Side-chain swaps in a minibinder against a Fic/DOC family protein

The target is a Fic/DOC family protein from Thalassolituus: MAELIASPVGPTFDSEHLCSIHNRLFGDVYPWAGQFRCTEISKGGMLFLPYAAIHRMICDVFSELHAEGLLQGLSKEAFAYRAAYYLGRINMIHPFREGNGRTQRILIDQLAELSGYAFEWSAVSGEQMAIACIAARQRLPDFSRHERLLALHTVDLP

The starting minibinder is: DILEELASALGLSEDELIELFAQGKAKKVVKEKAKSMPPGERERLIKTMRDALYYGWDSDPEEFE

The two are predicted to dock like this:
């Protein structure tokens, strides 16, 4: 974790960056580490985004992020609010077979560092994130739970 | 709907279930309920809970076995 922050995996904020984080985290765990899934996933009767659409949708998310200046120049509250949107969007795509959560957290941490912020992820339980992510997938997506979690746990870097 | 299925299995409203997740108490409630269930129903409940946790980030299969 500290090695990724101190010697960041090319902080380009694109598909390559996201995949490189995953590879660094899971390269010794999964033979497919660093690769978007090539299988369909269904959980609780709900299909995740078709794997053929992952690359295009992830590229779209990062294009939006870059158009928003990588969320630089925002107050802590505004940053947390906007970061919650991107966290939810990437989670909805669910680009990897496993390891999406840790990969997404590191990406968001690197984004926060650009603005002098950090998140205290240890204060967020897996259950709290699960309900936030389920809510974001509804027909009328609700990012308010992501927003609350990030707003409550965003801190200034020392 | 994964939340409807979990709530029904636990005898809760969806709002009550959502509050348990928000408090980080849903895993404990599911584990306790599972102890009183026939094996087939237990397996379905645990799978449904694992599916819900998959949407987040940390689903540990050993937690329920």
């Amino acid at each position: 974790m500290a090695e990724l922050i101190a010697s960041p995996v090319g902080p380009t904020f694109d598909s390559e960056h996201l995949c490189s984080i995953h590879n660094r985290l899971f390269g010794d765990v999964y033979p497919w580490a660093g690769q978007f899934r090539c299988t369909e996933i269904s959980k609780g009767g709900m299909l995740f985004l078709p794997y053929a659409a992952i690359h295009r949708m992830i590229c779209d998310v990062f294009s939006e992020l870059h158009a928003e200046g990588l969320l630089q120049g925002l107050s802590k509250e505004a940053f947390a609010y906007r970061a919650a949107y991107y966290l939810g969007r990437i989670n909805m795509i669910h680009p990897f077979r496993e390891g999406n959560g840790r990969t997404q957290r590191i990406l968001i941490d690197q984004l926060a560092e650009l603005s002098g912020y950090a998140f205290e992820w240890s204060a967020v339980s897996g259950e709290q994130m699960a309900i936030a992510c389920i809510a974001a997938r509804q027909r009328l997506p609700d990012f308010s739970r992501h927003e609350r979690l990030l707003a409550l746990h965003t801190v200034d870097l020392p | 709907d994964i939340l409807e299925e979990l709530a029904s299995a636990l005898g809760l409203s969806e709002d009550e279930l959502i509050e348990l997740f928000a408090q980080g108490k849903a895993k404990k409630v599911v584990k306790e309920k599972a102890k009183s269930m026939p094996p087939g129903e237990r397996e379905r409940l645990i799978k449904t809970m694992r599916d819900a946790l998959y949407y987040g980030w940390d689903s540990d299969p050993e937690e329920f076995e």

All structures and binding outcomes here are computed predictions, and none comes from an experiment.

Would you expect F21A+Y55L to help the starting binder, our first reference, engage the target? Binder F21 rests against target E127 and I131. Binder Y55 contacts target K43, F48, I134 and R137, hydrogen-bonds to the K43 backbone, and bonds through its own backbone to target N91.

Prediction: No, it should hinder engagement, and the reference stands. No reliable bound arrangement emerges. Both swaps remove aromatic rings, so lost packing is a likely cause.

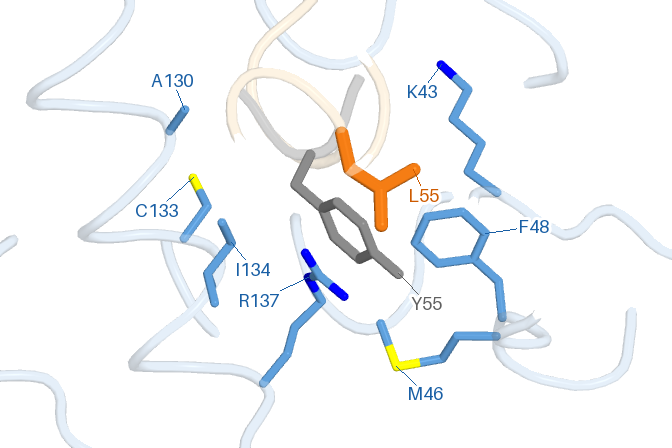
Y55L near target K43, F48, I134 and R137, with the old side chain gray, the new one orange and target residues blue. Dashes in these pictures mark polar contacts in a single prediction; the text goes by what most predictions agree on, which may be fewer bonds.

What does K27E+D51G do to affinity for the target? Binder K27 lies against target E127 and hydrogen-bonds to it through the binder backbone. Binder D51 touches target K43 and bonds to the backbone of target G44.

Prediction: It lowers the expected affinity, and both swaps are dropped. The binder's placement is uncertain. Glutamate may repel target E127, while glycine gives up a side chain and may loosen the binder's fourth helix.

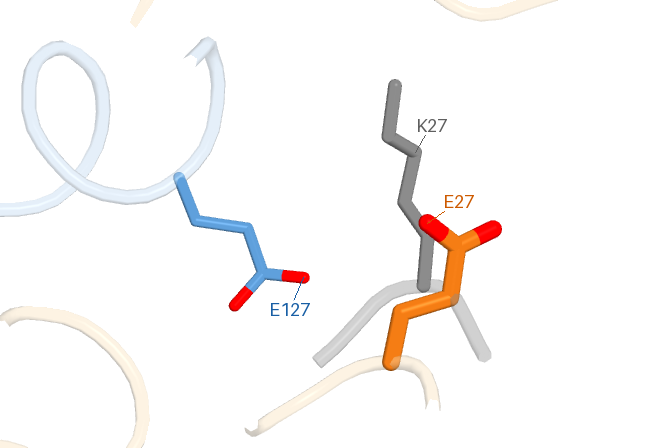
K27E beside target E127.

What's the binding verdict on I2V+Y55H? Binder I2, in the first helix, touches target G44, while Y55 sits among target K43, F48, I134 and R137.

Prediction: Unfavorable, with weaker modelled binding, so the reference is unchanged. The new contacts cannot be assigned with confidence. Valine has less reach than isoleucine, and the smaller, polar histidine may fill tyrosine's pocket poorly.

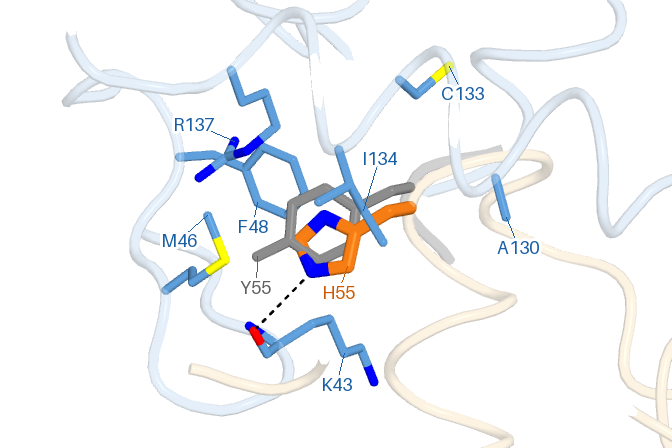
Y55H among target K43, M46, F48, I134 and R137.

If we make A26K+Y55F, do we lose affinity? The backbone of binder A26, in the third helix, hydrogen-bonds to target E127. Binder Y55 both fills its pocket and bonds to the backbone of target K43.

Prediction: Yes, computed affinity falls, and the variant is set aside. There is no dependable complex to inspect. Lysine adds bulk and charge beside a backbone contact, and phenylalanine removes a hydroxyl, but this pair alone cannot show which matters.

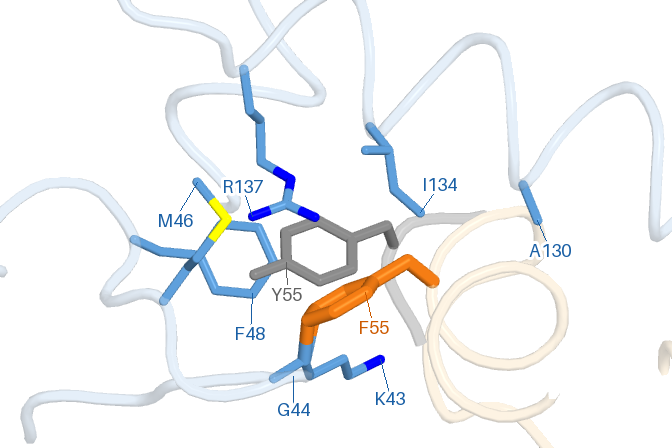
Y55F with target K43, G44, F48, I134 and R137.

Is the D1M+Y55F variant a stronger binder? D1, at the binder's amino terminus, has no lasting target contact. Binder Y55 has its hydrogen bond to target K43 and its packing around target F48 and I134.

Prediction: Yes, it is modelled as stronger and becomes the reference. Binder M1 grazes target G44. F55 loses the bond to K43, keeps the other contacts and adds target M46, suggesting that a nonpolar ring suits this pocket. Neither swap is isolated, though A26K now looks the likelier cause of the previous loss.

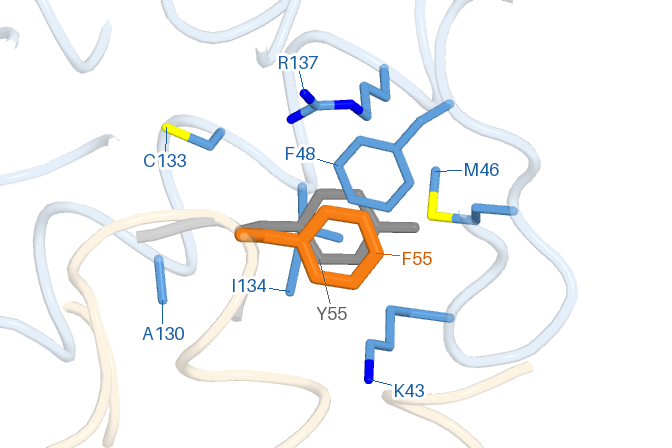
Y55F surrounded by target K43, M46, F48, I134 and R137.

Does L3K+A22I compromise binding? Binder L3 nestles against target I131 and I134, and the backbone of binder A22, in the second helix, hydrogen-bonds to target Q128.

Prediction: Yes, predicted binding is severely compromised, and neither swap is kept. The binder finds no convincing position. A charged lysine is probably a poor partner for two isoleucines, and a branched side chain at binder position 22 could add crowding.

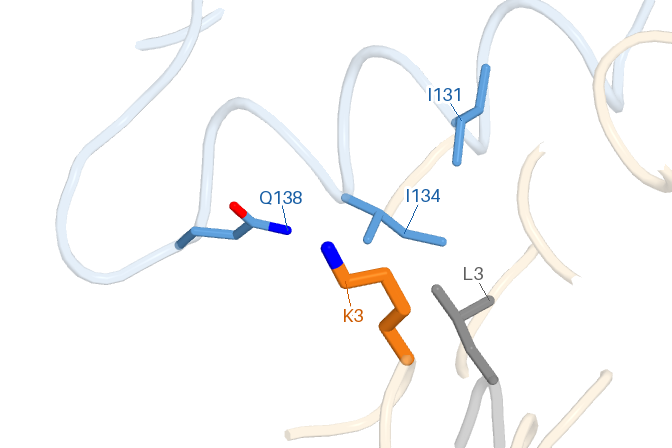
L3K facing target I131, I134 and Q138.

Would you expect A22N+P61E to help this binder engage the target? Binder A22 makes its backbone bond to target Q128, while P61, in the binder's fifth helix, has no consistent partner on the target.

Prediction: Yes, it should help greatly, and this variant becomes the reference. Binder N22 only brushes target Q128 and I131, and E61 only brushes target K43. Elsewhere, binder D51 gains packing with target G44, and F55 with target A130 and C133. Binder L53 loses its packing with target E127, W57 loses target W121, and F55 loses its backbone bond to target N91.

The swapped residues' light contacts do not explain so large a gain. Replacing proline may steady the helix, or the binder may seat itself more favorably overall.

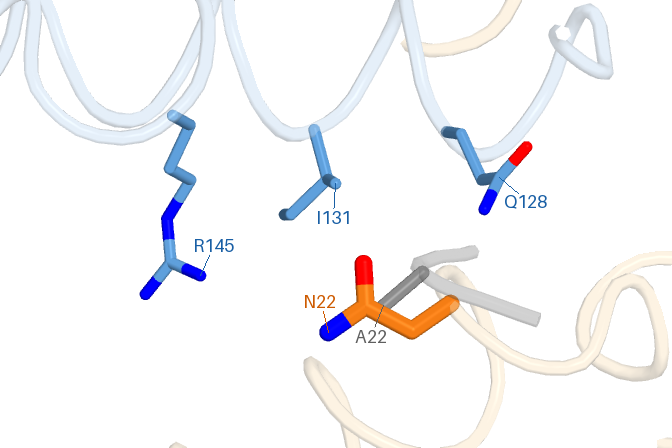
A22N near target Q128, I131 and R145.

What does I18V+A26Y do to affinity? Binder I18, in the second helix, leans on target I131, and A26 offers its backbone to target E127.

Prediction: It sharply lowers computed affinity, so the reference holds. With no trustworthy complex, the reasons are inferred: valine may cover target I131 less fully, and tyrosine may be too large where the binder backbone approaches E127.

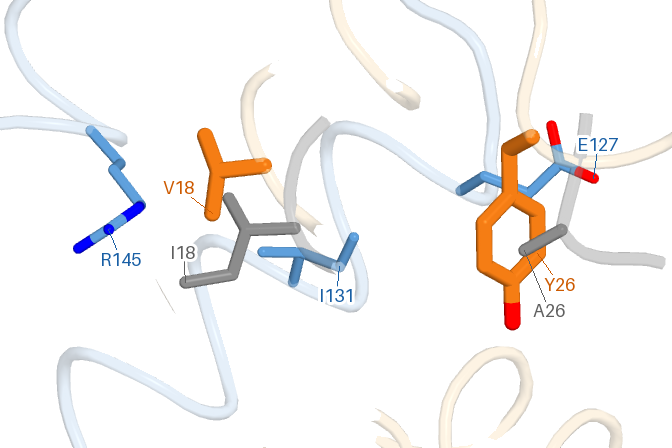
I18V+A26Y with target E127, I131 and R145.

What's the binding verdict on L20I+D58E? Binder L20, in the second helix, makes glancing contact with target E127. Binder D58, in the fifth, forms a salt bridge with target R102.

Prediction: Favorable, with stronger predicted binding, and both swaps join the reference. I20 still just reaches E127, and E58 keeps the salt bridge. The contacts therefore leave the gain unexplained, although the longer glutamate might meet the arginine with less strain.

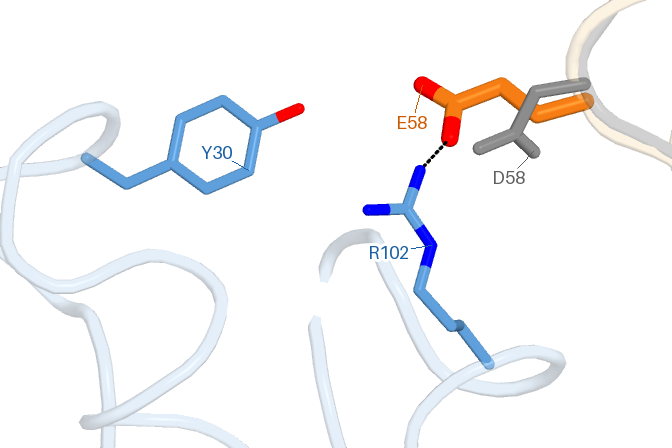
D58E alongside target R102 and Y30.

If we make I18H+A26M, do we lose affinity? In the reference, binder I18 contacts target I131 and R145, and A26 retains its backbone bond to target E127.

Prediction: Yes, expected affinity falls steeply, and the variant is discarded. Its bound position is unresolved. Histidine may match the nonpolar target I131 poorly. Lysine, tyrosine and methionine at binder position 26 all accompany losses, which suggests limited room, though each comes with another swap.

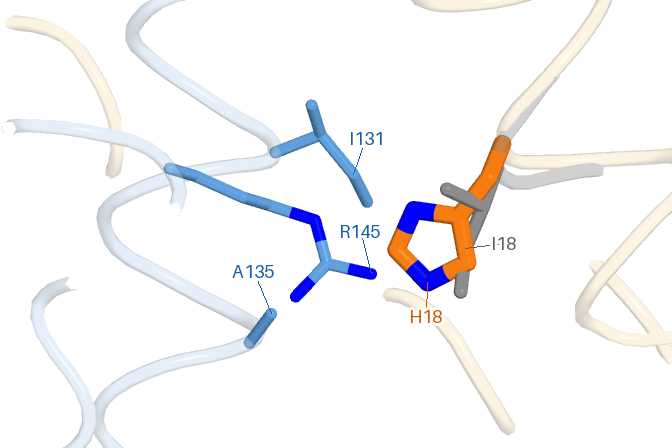
I18H, overlaid on the reference pose, near target I131, A135 and R145.

Is the F21L+F55Y variant a stronger binder? Binder F21 covers target E127 and I131, while F55 is enclosed by target K43, M46, F48, A130, C133, I134 and R137.

Prediction: No, it is modelled as much weaker, and the reference stays. No clear binding mode appears. Leucine may lack the breadth of the ring it replaces. Tyrosine fits position 55 in the starting binder, but its hydroxyl may be harder to accommodate now that the ring also meets target A130 and C133.

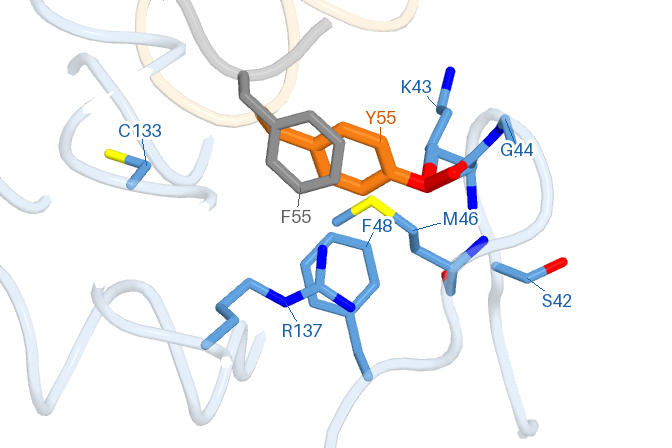
F55Y among target K43, M46, F48, C133 and R137.

Does K27Y+F55Y compromise binding? Binder K27 holds target E127 through packing and a backbone hydrogen bond, and F55 occupies the pocket around target M46, F48 and C133.

Prediction: Yes, computed binding is badly compromised, and the pair is rejected. The geometry is too uncertain to give new contacts. A second loss involving F55Y adds suspicion about the hydroxyl, but removing a positive charge beside target E127 could also be responsible.

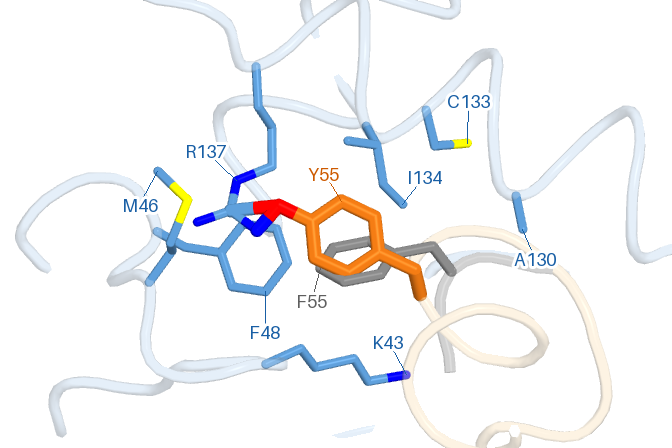
F55Y with target M46, F48, A130, C133 and I134.

Would you expect D51M+A52E to help the binder engage the target? Both positions lie in the binder's fourth helix. D51 sits against target G44 and hydrogen-bonds to its backbone, while A52 skims target A130 and I134.

Prediction: No, it should hinder engagement greatly, leaving the reference in place. The variant cannot be placed reliably. Methionine cannot reproduce aspartate's hydrogen bonding, and glutamate probably pushes a charge toward nonpolar target surface.

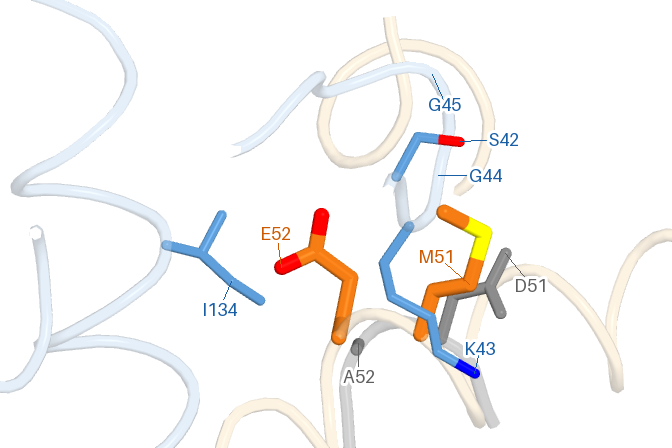
D51M+A52E, overlaid on the reference pose, near target K43, G44 and I134.

What does I2V+E58A do to affinity? Binder I2 now contacts target G44 and M46, and E58 pairs with target R102.

Prediction: It lowers predicted affinity by a wide margin, so neither swap carries forward. Binder V2 keeps target G44 but trades M46 for I134, and A58 makes no stable contact. Binder F55 loses target A130 and C133, and W57 loses a hydrogen bond to the backbone of target V124. Older contacts return: binder D51 with target K43, the F55 backbone with target N91, and W57 with target W121.

The missing salt bridge is a plausible cause of this drift toward the earlier arrangement, although I2V may contribute.

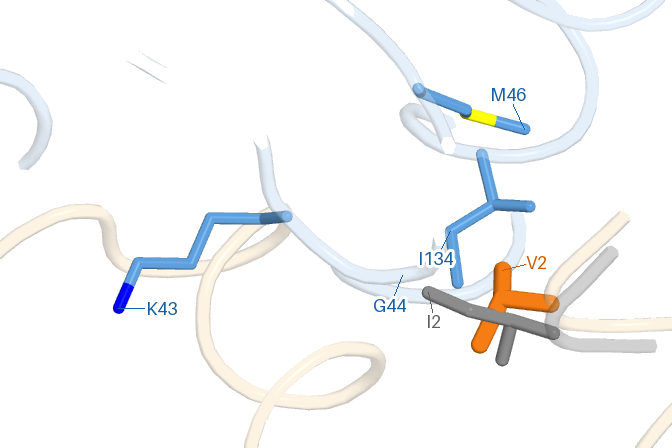
I2V beside target K43, G44, M46 and I134.

What's the binding verdict on F21Y+D51R? Binder F21 presses against target E127 and I131, and D51 bonds to the backbone of target G44.

Prediction: Unfavorable, with far weaker modelled binding, and the reference is retained. The complex is poorly defined. Arginine may disrupt the bond to G44 and repel nearby target K43, while tyrosine may bury a hydroxyl beside I131.

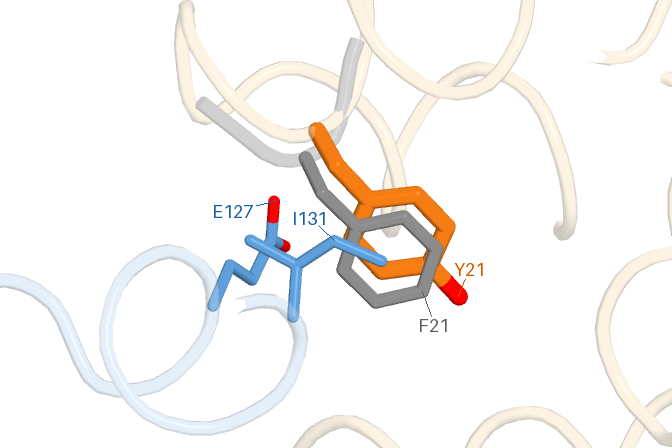
F21Y, overlaid on the reference pose, with target E127 and I131.

If we make F21M+L53F, do we lose affinity? Binder F21 lies across target E127 and I131, while L53, in the binder's fourth helix, lightly meets target E127 and A130.

Prediction: Yes, computed affinity falls a long way, and the swaps are not adopted. No credible bound structure results. Flexible methionine may pack less firmly than a ring, and phenylalanine at binder position 53 may crowd the target helix.

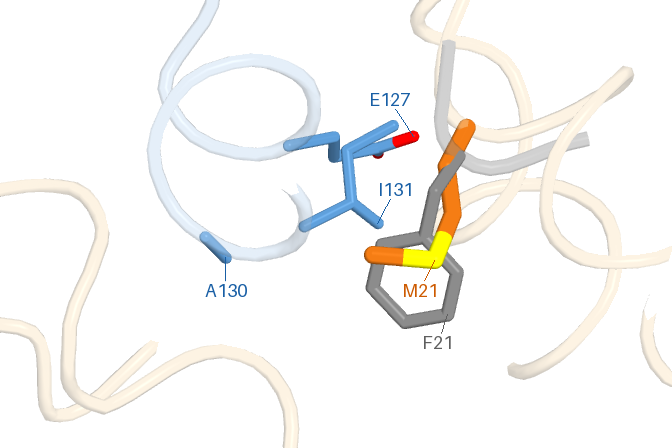
F21M near target E127, A130 and I131.

The best design overall carries D1M+L20I+A22N+Y55F+D58E+P61E. It is predicted to bind far better than the starting binder, with a confidently modelled interface.

Its sequence is: MILEELASALGLSEDELIEIFNQGKAKKVVKEKAKSMPPGERERLIKTMRDALYFGWESDEEEFE

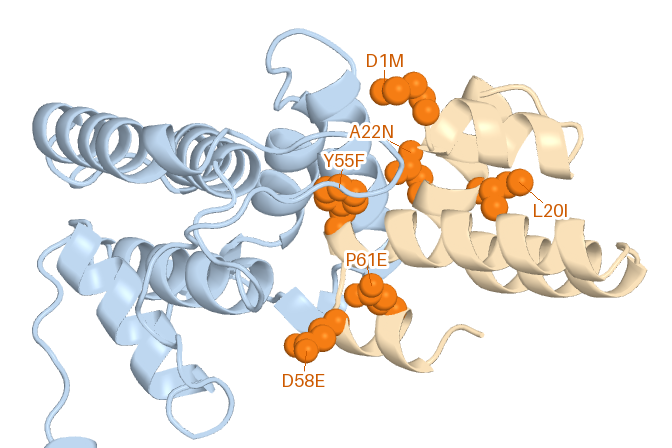
The whole final complex, with the target pale blue, the binder pale orange and side chains that differ from the start as orange spheres.

For this target, the predictions favor an aromatic cluster on the binder. F55 fills the pocket lined by target K43, M46, F48, A130, C133, I134 and R137. Binder Y54 contacts target K43 and F48 and hydrogen-bonds to H94, while binder W57 lies against target R105 and M129 and bonds to the V124 backbone. Y54 and W57 are never swapped, so their importance is inferred from contacts alone.

Around this cluster, the predictions favor nonpolar binder residues: M1 and I2 against target M46, and L3, I18 and F21 over target I131. The favored polar anchors are the backbone of binder residues 25 to 27 on target E127, with alanine at 26 and lysine at 27, binder D51 on target G44, and an acidic residue at binder position 58 for target R102. Binder I20, N22 and E61 accompany gains despite making little contact.

Since every swap comes paired with another, the cautions are tentative. The predictions argue against shortening binder I2 or I18, adding charge or polarity against target I131 and I134, replacing binder F21, K27 or D51, enlarging binder A26, putting a smaller or more polar side chain in place of binder F55, and giving up the salt bridge to target R102.